The starting design is a nanobody modelled against a DUF465 domain-containing protein from Nitrospirota, with all three CDR loops resting on a mostly helical surface.

Target sequence: MLTDSMIADRLRLSSYEFRTLEESHRQLDMELLDLQKRHVLTLVEDQSKKQLQKKKLAAKDKMAELIHAYRNQEQQAAIH

Starting nanobody: EVQLVESGGGLVQPGGSLRLSCAASGFIFSIYIMGWFRQAPGQEREFVAAINTSGGVADYSDSAEGRFTISRDNAKNTVYLQMNSLKPEDTGVYFCARITFRSGGDRYYVWGQGTQVTVSS

Predicted complex (target, then binder):
Amino acid sequence: MLTDSMIADRLRLSSYEFRTLEESHRQLDMELLDLQKRHVLTLVEDQSKKQLQKKKLAAKDKMAELIHAYRNQEQQAAIH
Amino acid sequence: EVQLVESGGGLVQPGGSLRLSCAASGFIFSIYIMGWFRQAPGQEREFVAAINTSGGVADYSDSAEGRFTISRDNAKNTVYLQMNSLKPEDTGVYFCARITFRSGGDRYYVWGQGTQVTVSS
């Protein structure tokens, strides 16, 4: 039985899309780390923070979709 | 390596217009706030404009408000400054900046080399 972590390892080796999403998520996480420590943000900074948070969540959700699709594909292959 | 290369400066008469461009490379452009600053001889570098990551929200200095427009094209990795109704006091070197934050939330800038704008009759 493949865990999500094991599937992610396989996708990291075989999927450009997954690697790109993972790198984007890591870079977004790093940029948000220091921005979120500020108590007062300008309008531009606050809007950018919200946009980066949204992009980070979307990348995470897309990676989860790819993991789910891989698992379904493996289960179908194992039945046949 | 991060690089910012400004262009579009020049000599114009008062009331004239210029459009500055800044070509960015070496980083994921679409996730950074971008801005324009300027520096007159003997003065400190001063804020002109900043634009959020998508380009939908901008902020301006008092002197730029109503005359200058910052914009960006994330597909071309480029930020622009449209300068209208130019005045002699707008003379200076204009710098493109990538604006991030460091530990503790202090702003951190990566600068381009600058482009000269001279407004003279």
């Amino acid at each position: 039985m493949l865990t999500d972590s094991m599937i992610a390892d396989r996708l990291r080796l075989s999927s450009y899309e997954f690697r790109t999403l993972e790198e984007s998520h890591r870079q977004l996480d790093m940029e948000l780390l220091d921005l979120q420590k500020r108590h007062v943000l300008t309008l531009v900074e606050d809007q950018s923070k919200k946009q980066l948070q949204k992009k980070k969540l979307a990348a995470k959700d897309k990676m989860a979709e790819l993991i789910h699709a891989y698992r379904n594909q493996e289960q179908q292959a194992a039945i046949h | 390596e991060v690089q910012l290369v400004e262009s579009g400066g020049g000599l114009v008469q008062p009331g004239g217009s210029l459009r500055l461009s800044c070509a960015a490379s070496g980083f994921i452009f679409s996730i950074y706030i971008m801005g324009w600053f300027r520096q007159a001889p003997g003065q400190e570098r001063e804020f002109v404009a900043a634009i959020n990551t998508s380009g939908g929200v901008a902020d301006y200095s008092d002197s730029a408000e109503g005359r200058f427009t910052i914009s960006r094209d994330n597909a071309k990795n480029t930020v622009y400054l449209q300068m209208n109704s130019l005045k002699p006091e707008d003379t200076g070197v204009y710098f493109c900046a990538r604006i991030t934050f460091r530990s503790g939330g202090d702003r951190y800038y990566v600068w381009g080399q600058g482009t000269q704008v001279t407004v003279s009759s």

Residues are numbered sequentially along each chain, without an antibody numbering scheme. All structures and effects on binding are computed guesses, presumably reasonable but never measured.

In CDR1, binder Ile28 and Ile31 lie against target Gln27, Leu28 and Leu52, while binder Tyr32 hydrogen-bonds to target Glu31. Binder Ile33 and CDR2 cover the target helix from Leu43 to Gln51. In CDR3, binder Phe101 sits among target Asp34, Leu35, Arg38 and Glu45, and binder Arg107 forms a salt bridge with that glutamate. This design is the current lead until a variant beats it.

## Trial 1: I28L+S30E+V57Y

I28L+S30E+V57Y is predicted to be damaging, so the starting design stays. In the current lead, binder Ile28 touches target Gln27, binder Ser30 has a backbone hydrogen bond with target Lys55, and binder Val57 fits against target Leu43, Val44 and Gln47. Tyrosine may be too large for that last patch, but the variant has no reliable pose to show it.

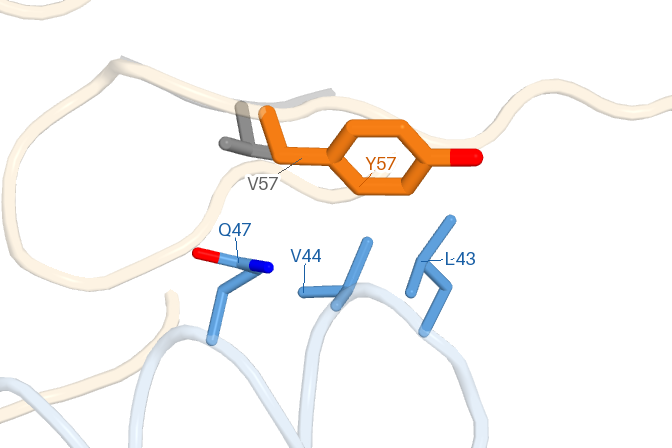
V57Y beside target Leu43, Val44 and Gln47, with the old side chain gray, the new one orange and target residues blue. In every panel, a dashed line is a polar contact in that particular model; the text goes by what most predictions agree on, which may be fewer bonds.

## Trial 2: N52S+G56R

Affinity is expected to fall with N52S+G56R, and the pair is dropped. Binder Asn52 only grazes the target helix around Val44 and Gln47, and binder Gly56 has no consistent contact. The variant cannot be placed with confidence, so contacts do not explain the result. Replacing a flexible glycine could disturb the CDR2 turn.

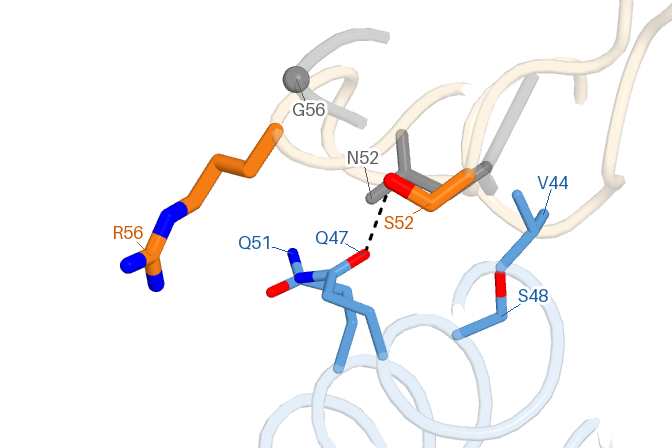
N52S and G56R with target Val44, Gln47, Ser48 and Gln51.

## Trial 3: I31R+I51K+G105I

I31R+I51K+G105I is expected to reduce affinity and is set aside. No dependable pose emerges. Arginine puts a charge where binder Ile31 meets the nonpolar target Leu28 and Leu52, and lysine adds another at binder position 51. A branched residue replacing binder Gly105 might also strain its backbone hydrogen bond with target Arg38.

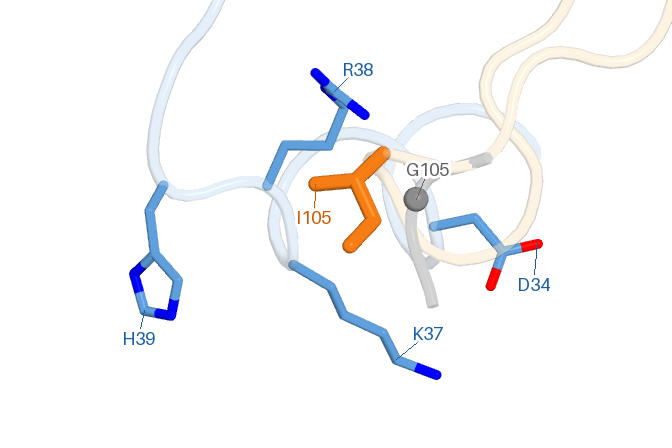
G105I, overlaid on the current lead's pose, near target Asp34, Lys37 and Arg38.

## Trial 4: N52S+S54D+S103G

N52S+S54D+S103G is predicted to be strongly advantageous and becomes the current lead. Binder Ser52 settles against target Val44 and Gln47, which asparagine only brushed. Binder Asp54 trades serine's hydrogen bonds with target Gln51 for one with target Gln47, and lies against both glutamines. Binder Gly103 gains a backbone hydrogen bond with target Lys37.

Elsewhere, binder Thr100 gains a hydrogen bond to target Glu31, while those from binder Ser30 to target Lys55 and binder Thr53 to target Gln51 disappear. Smaller residues at 52 and 103 may let the loops seat better, but no single mutation can take the credit. N52S also appeared in trial 2, so the accompanying mutations matter.

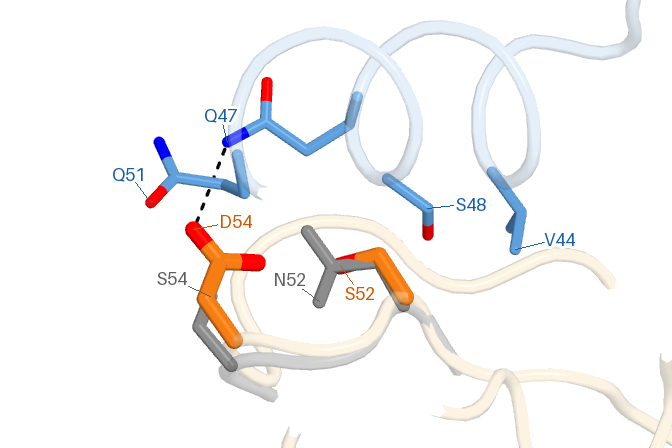
N52S and S54D beside target Val44, Gln47, Ser48 and Gln51.

## Trial 5: D54T+A58V+G105Q

A large loss of affinity is expected from D54T+A58V+G105Q, which is not kept. Its pose is uncertain. Threonine may fail to reproduce binder Asp54's hydrogen bond with target Gln47, and glutamine may alter the backbone that binder Gly105 presents to target Arg38. Binder Ala58 has little contact to lose.

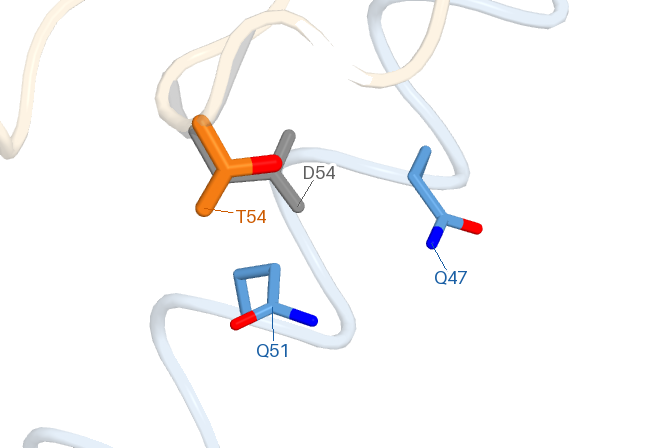
D54T with target Gln47 and Gln51.

## Trial 6: S30Q+D54Y

S30Q+D54Y is predicted to be very damaging, leaving the current lead in place. Binder Tyr54 rests on target Lys55, giving up aspartate's contacts with target Gln47 and Gln51. Binder Gln30 finds no steady partner. Although binder Thr53 gains contact with target Leu52, binder Gly103 loses its bond to target Lys37. A short hydrogen-bond acceptor plausibly suits the two target glutamines better than a large ring.

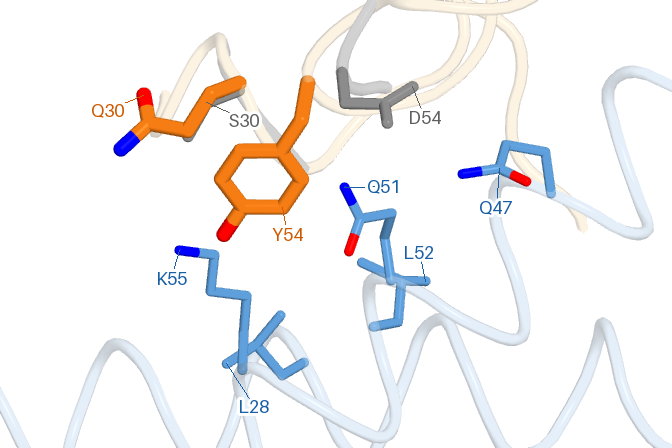
D54Y and S30Q with target Leu28, Gln47, Gln51, Leu52 and Lys55.

## Trial 7: S30Y+I99V

S30Y+I99V is expected to enhance affinity, and both mutations join the current lead. Binder Tyr30 lies against target Lys55, which serine hardly reached; an aromatic ring offers a broad surface for lysine's long carbon chain. Binder Val99 only skims target Glu31. Meanwhile, binder Ile31 shifts from target Leu52 to Glu31, and binder Thr53 picks up that leucine. Tyrosine provides the more visible explanation, though valine may contribute indirectly.

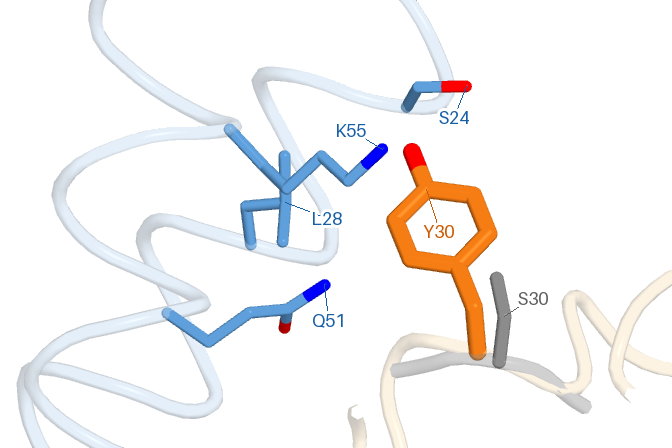
S30Y with target Ser24, Leu28, Gln51 and Lys55.

## Trial 8: I28V+Y32L+R107N

Predicted to be severely damaging, I28V+Y32L+R107N is discarded. Binder Val28 still touches target Gln27 but no longer Ser24. Target Glu31 loses its contacts with binder positions 31 and 32 and its hydrogen bond with binder Thr100. The short, neutral binder Asn107 cannot replace arginine's salt bridge to target Glu45. Each mutation shrinks a side chain, so lost reach is a likely common cause.

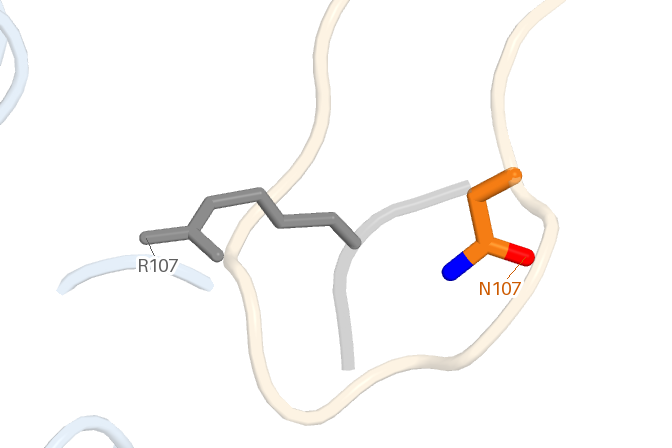
R107N, with the earlier binder overlaid on the new pose and no target residue close enough to draw.

## Trial 9: S52E+G104A+D106E

S52E+G104A+D106E is expected to reduce affinity sharply and goes no further. Binder Glu52 keeps serine's contacts and adds target Ser48. However, binder Asp54 leaves target Gln47 for a salt bridge with target Lys55. Binder positions 104 and 106 remain marginal. The longer, negative glutamate may push the nearby aspartate away, and the new salt bridge does not rescue the variant.

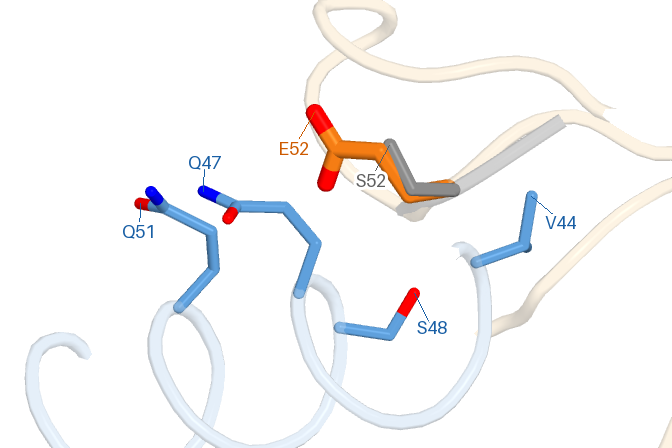
S52E beside target Val44, Gln47, Ser48 and Gln51.

## Trial 10: S52Y+V99N+G104Y

The combination S52Y+V99N+G104Y is predicted to be highly damaging, and the current lead stands. With no trustworthy pose, the cause is open. Tyrosine could crowd the place where binder Ser52 meets target Val44 and Gln47, consistent with trial 9. Binder Val99 and Gly104 scarcely reach the target, but replacing them could reshape CDR3.

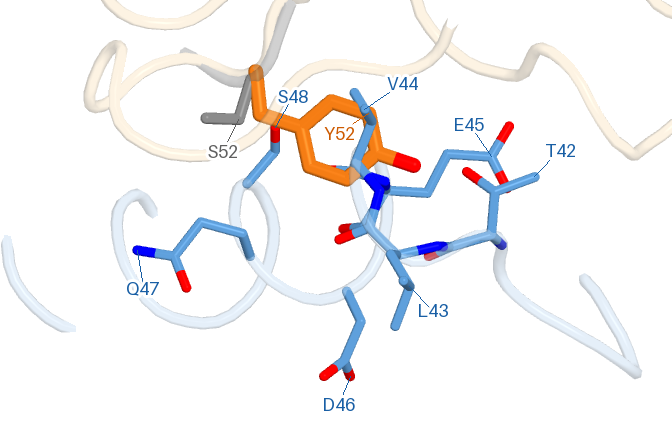
S52Y, overlaid on the current lead's pose, beside target Thr42 through Ser48.

## Trial 11: I33H+T53F+R107Q

Affinity is expected to drop steeply with I33H+T53F+R107Q, so none is retained. In the current lead, binder Ile33 covers target Val44, Glu45 and Ser48. Binder Thr53 has a backbone hydrogen bond with target Ser48 and once more bonds to target Gln51. Rings may fit poorly at these close contacts, and binder Gln107 lacks the charge to pair with target Glu45. The variant's placement is unresolved.

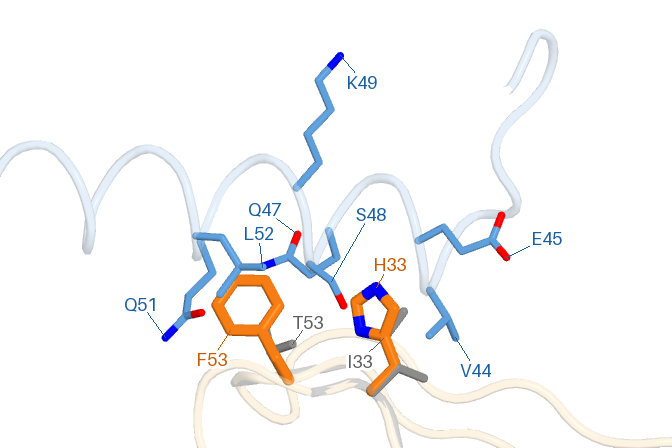
T53F and I33H, overlaid on the current lead's pose, near target Val44, Glu45, Ser48, Gln51 and Leu52.

## Trial 12: G104N+R107I

G104N+R107I is predicted to be very damaging and is left behind. It yields no convincing pose, and isoleucine cannot form binder Arg107's salt bridge with target Glu45. Together with trials 8 and 11, this suggests that arginine is useful despite the like charge of nearby target Arg38, although none of these trials changes it alone.

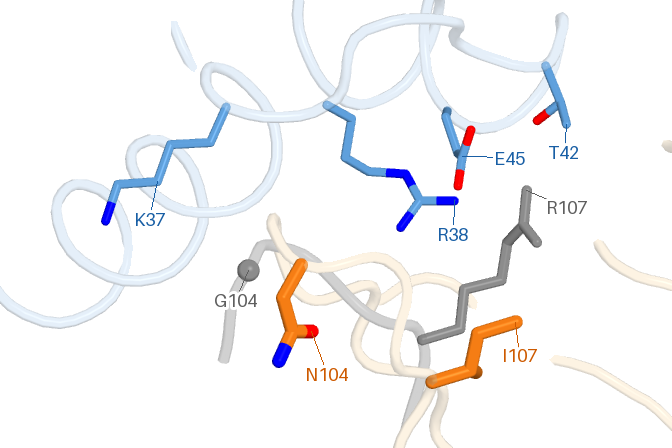
R107I and G104N with target Lys37, Arg38, Thr42 and Glu45.

## Trial 13: T53K+D59T

T53K+D59T is expected to reduce affinity greatly, so the current lead holds. Binder Thr53 fits among target Ser48, Gln51 and Leu52, where a long, charged lysine may lack room. Binder Asp59 only brushes target Val44. That makes position 53 the likelier cause, though the pose is too uncertain to confirm it.

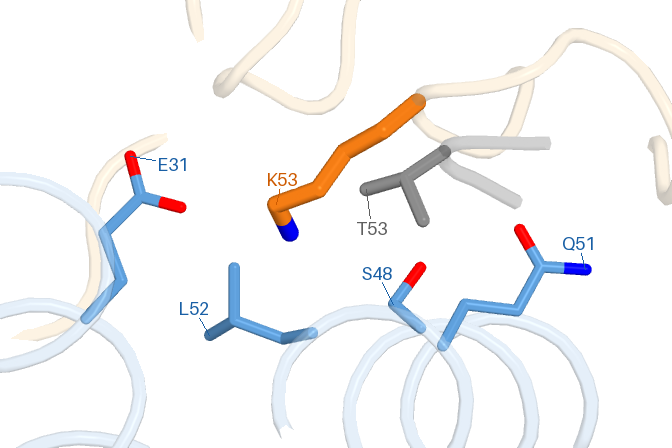
T53K with target Glu31, Ser48, Gln51 and Leu52.

## Trial 14: Y30S+G104S

Y30S+G104S is predicted to be damaging and is not adopted. Binder Ser30 hydrogen-bonds to target Lys55 in place of the ring's packing, while binder Ser104 stays peripheral. Binder Ile31 returns from target Glu31 to Leu52, and binder Thr53 loses that leucine. These shifts reverse those of trial 7 with binder Val99 still present, supporting the inference that tyrosine helps seat the loops.

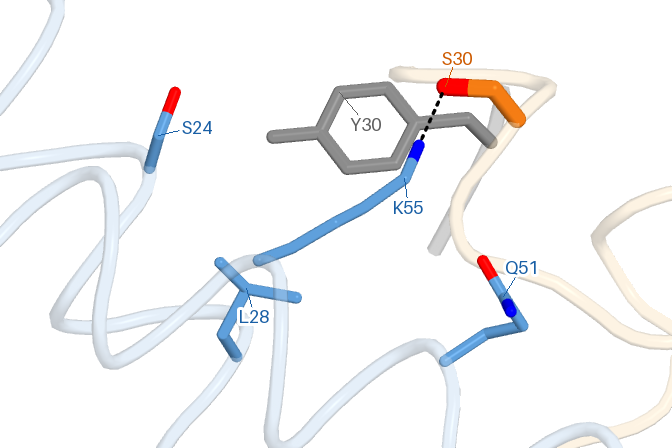
Y30S with target Ser24, Leu28, Gln51 and Lys55.

## Trial 15: D54H+G105Y+D106E

Much lower affinity is expected for D54H+G105Y+D106E, which is dropped. No clear binding arrangement emerges. As in trial 5, the mutations put two hydrogen bonds at risk: binder Asp54 with target Gln47, and binder Gly105 with target Arg38. D106E preserves the charge at a position with little contact.

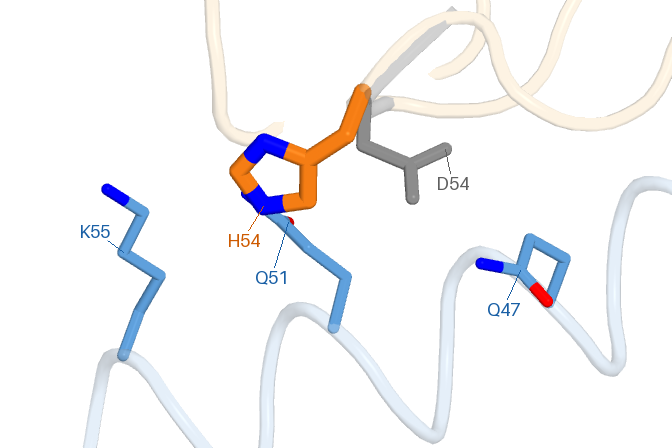
D54H, overlaid on the current lead's pose, near target Gln47, Gln51 and Lys55.

## Trial 16: T53H+D54S+G105D

T53H+D54S+G105D is predicted to be strongly damaging, and the current lead is unchanged. The variant cannot be reliably positioned. Binder His53 may crowd target Ser48 and Leu52, while binder Ser54 may forfeit the bond to target Gln47. Aspartate at binder position 105 might seem a natural partner for target Arg38, but any attraction fails to offset the other effects.

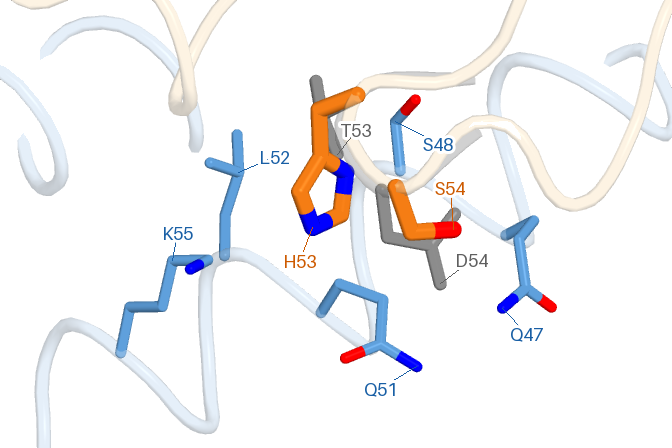
T53H and D54S with target Gln47, Ser48, Gln51, Leu52 and Lys55.

## Trial 17: Y32Q+I51F+T53S

Y32Q+I51F+T53S is expected to reduce affinity by a wide margin and is set aside. Binder Ser53 hydrogen-bonds to target Ser48 but loses threonine's packing there and on target Leu52, along with the bond to target Gln51. Binder Gln32 only grazes target Glu31, which binder Ile31 also leaves for target Leu52. Binder Phe51 remains marginal. Threonine's methyl group and tyrosine's ring may both supply surface that their replacements lack.

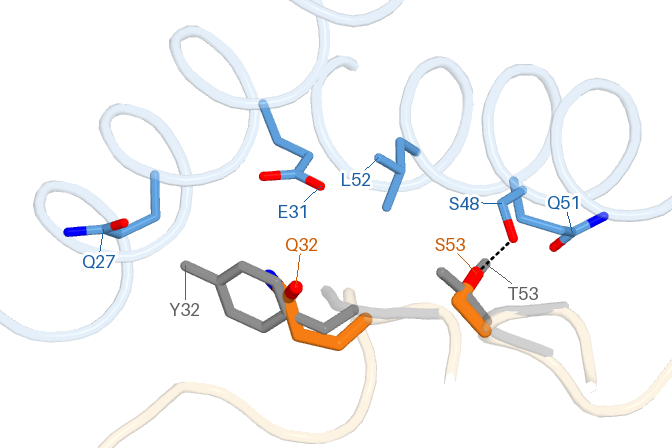
T53S and Y32Q with target Gln27, Glu31, Ser48, Gln51 and Leu52.

## Trial 18: I28T+T100S

I28T+T100S is predicted to be damaging, so neither mutation is kept. Binder Thr28 exchanges packing against target Ser24 and Gln27 for a hydrogen bond to that glutamine. Binder Ser100 loses the hydrogen bond to target Glu31 despite keeping a hydroxyl, perhaps because threonine's branch helps orient the group.

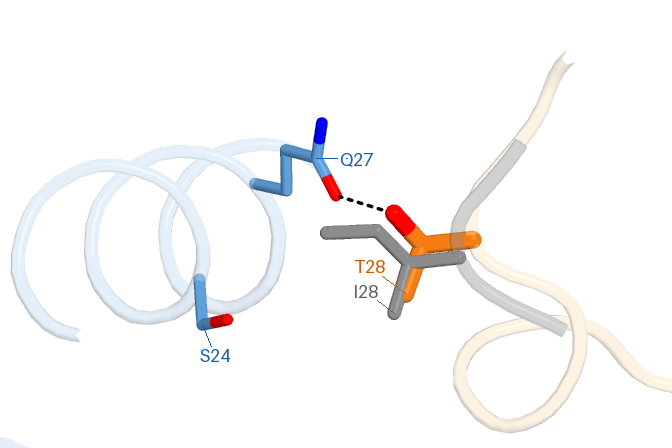
I28T beside target Ser24 and Gln27.

## The resulting design

The overall best is the trial 7 design, carrying S30Y+N52S+S54D+I99V+S103G. It has a confidently modelled interface and is predicted to bind far better than the start.

Final nanobody: EVQLVESGGGLVQPGGSLRLSCAASGFIFYIYIMGWFRQAPGQEREFVAAISTDGGVADYSDSAEGRFTISRDNAKNTVYLQMNSLKPEDTGVYFCARVTFRGGGDRYYVWGQGTQVTVSS

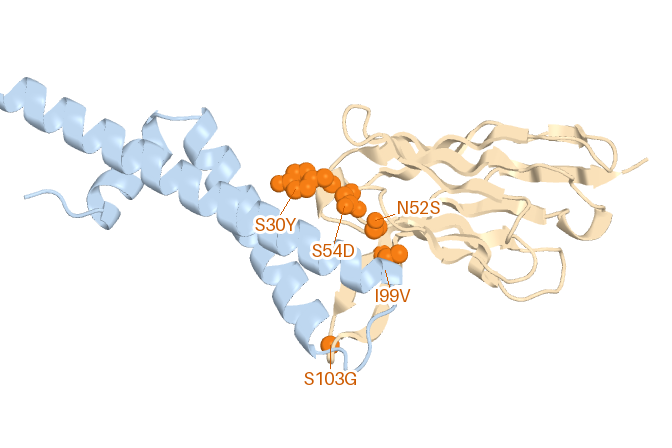
The final complex, with the target pale blue, the binder pale orange and side chains that differ from the start as orange spheres.

Every trial combines mutations, so preferences at single positions remain inferences. In CDR1, the predictions favor substantial packing side chains: binder Ile28 and Ile31 along target Ser24, Gln27 and Leu28, binder Tyr30 on target Lys55, and binder Tyr32 on target Glu31. Along the target helix from Leu43 to Leu52, they favor compact binder residues: nonpolar Ile33 and Val57, small Ser52, and Thr53 and Asp54, which combine packing with hydrogen bonds.

In CDR3, the favored design pairs binder Thr100 with target Glu31, binder Gly105 with target Arg38 through the backbone, and positive binder Arg107 with target Glu45. Binder Phe101 provides broad aromatic packing, though no trial tests it. The predictions disfavor variants that add bulk at binder positions 52 to 54, replace the glycines at 104 or 105, remove the charge at 107, or trade established packing for an isolated polar contact.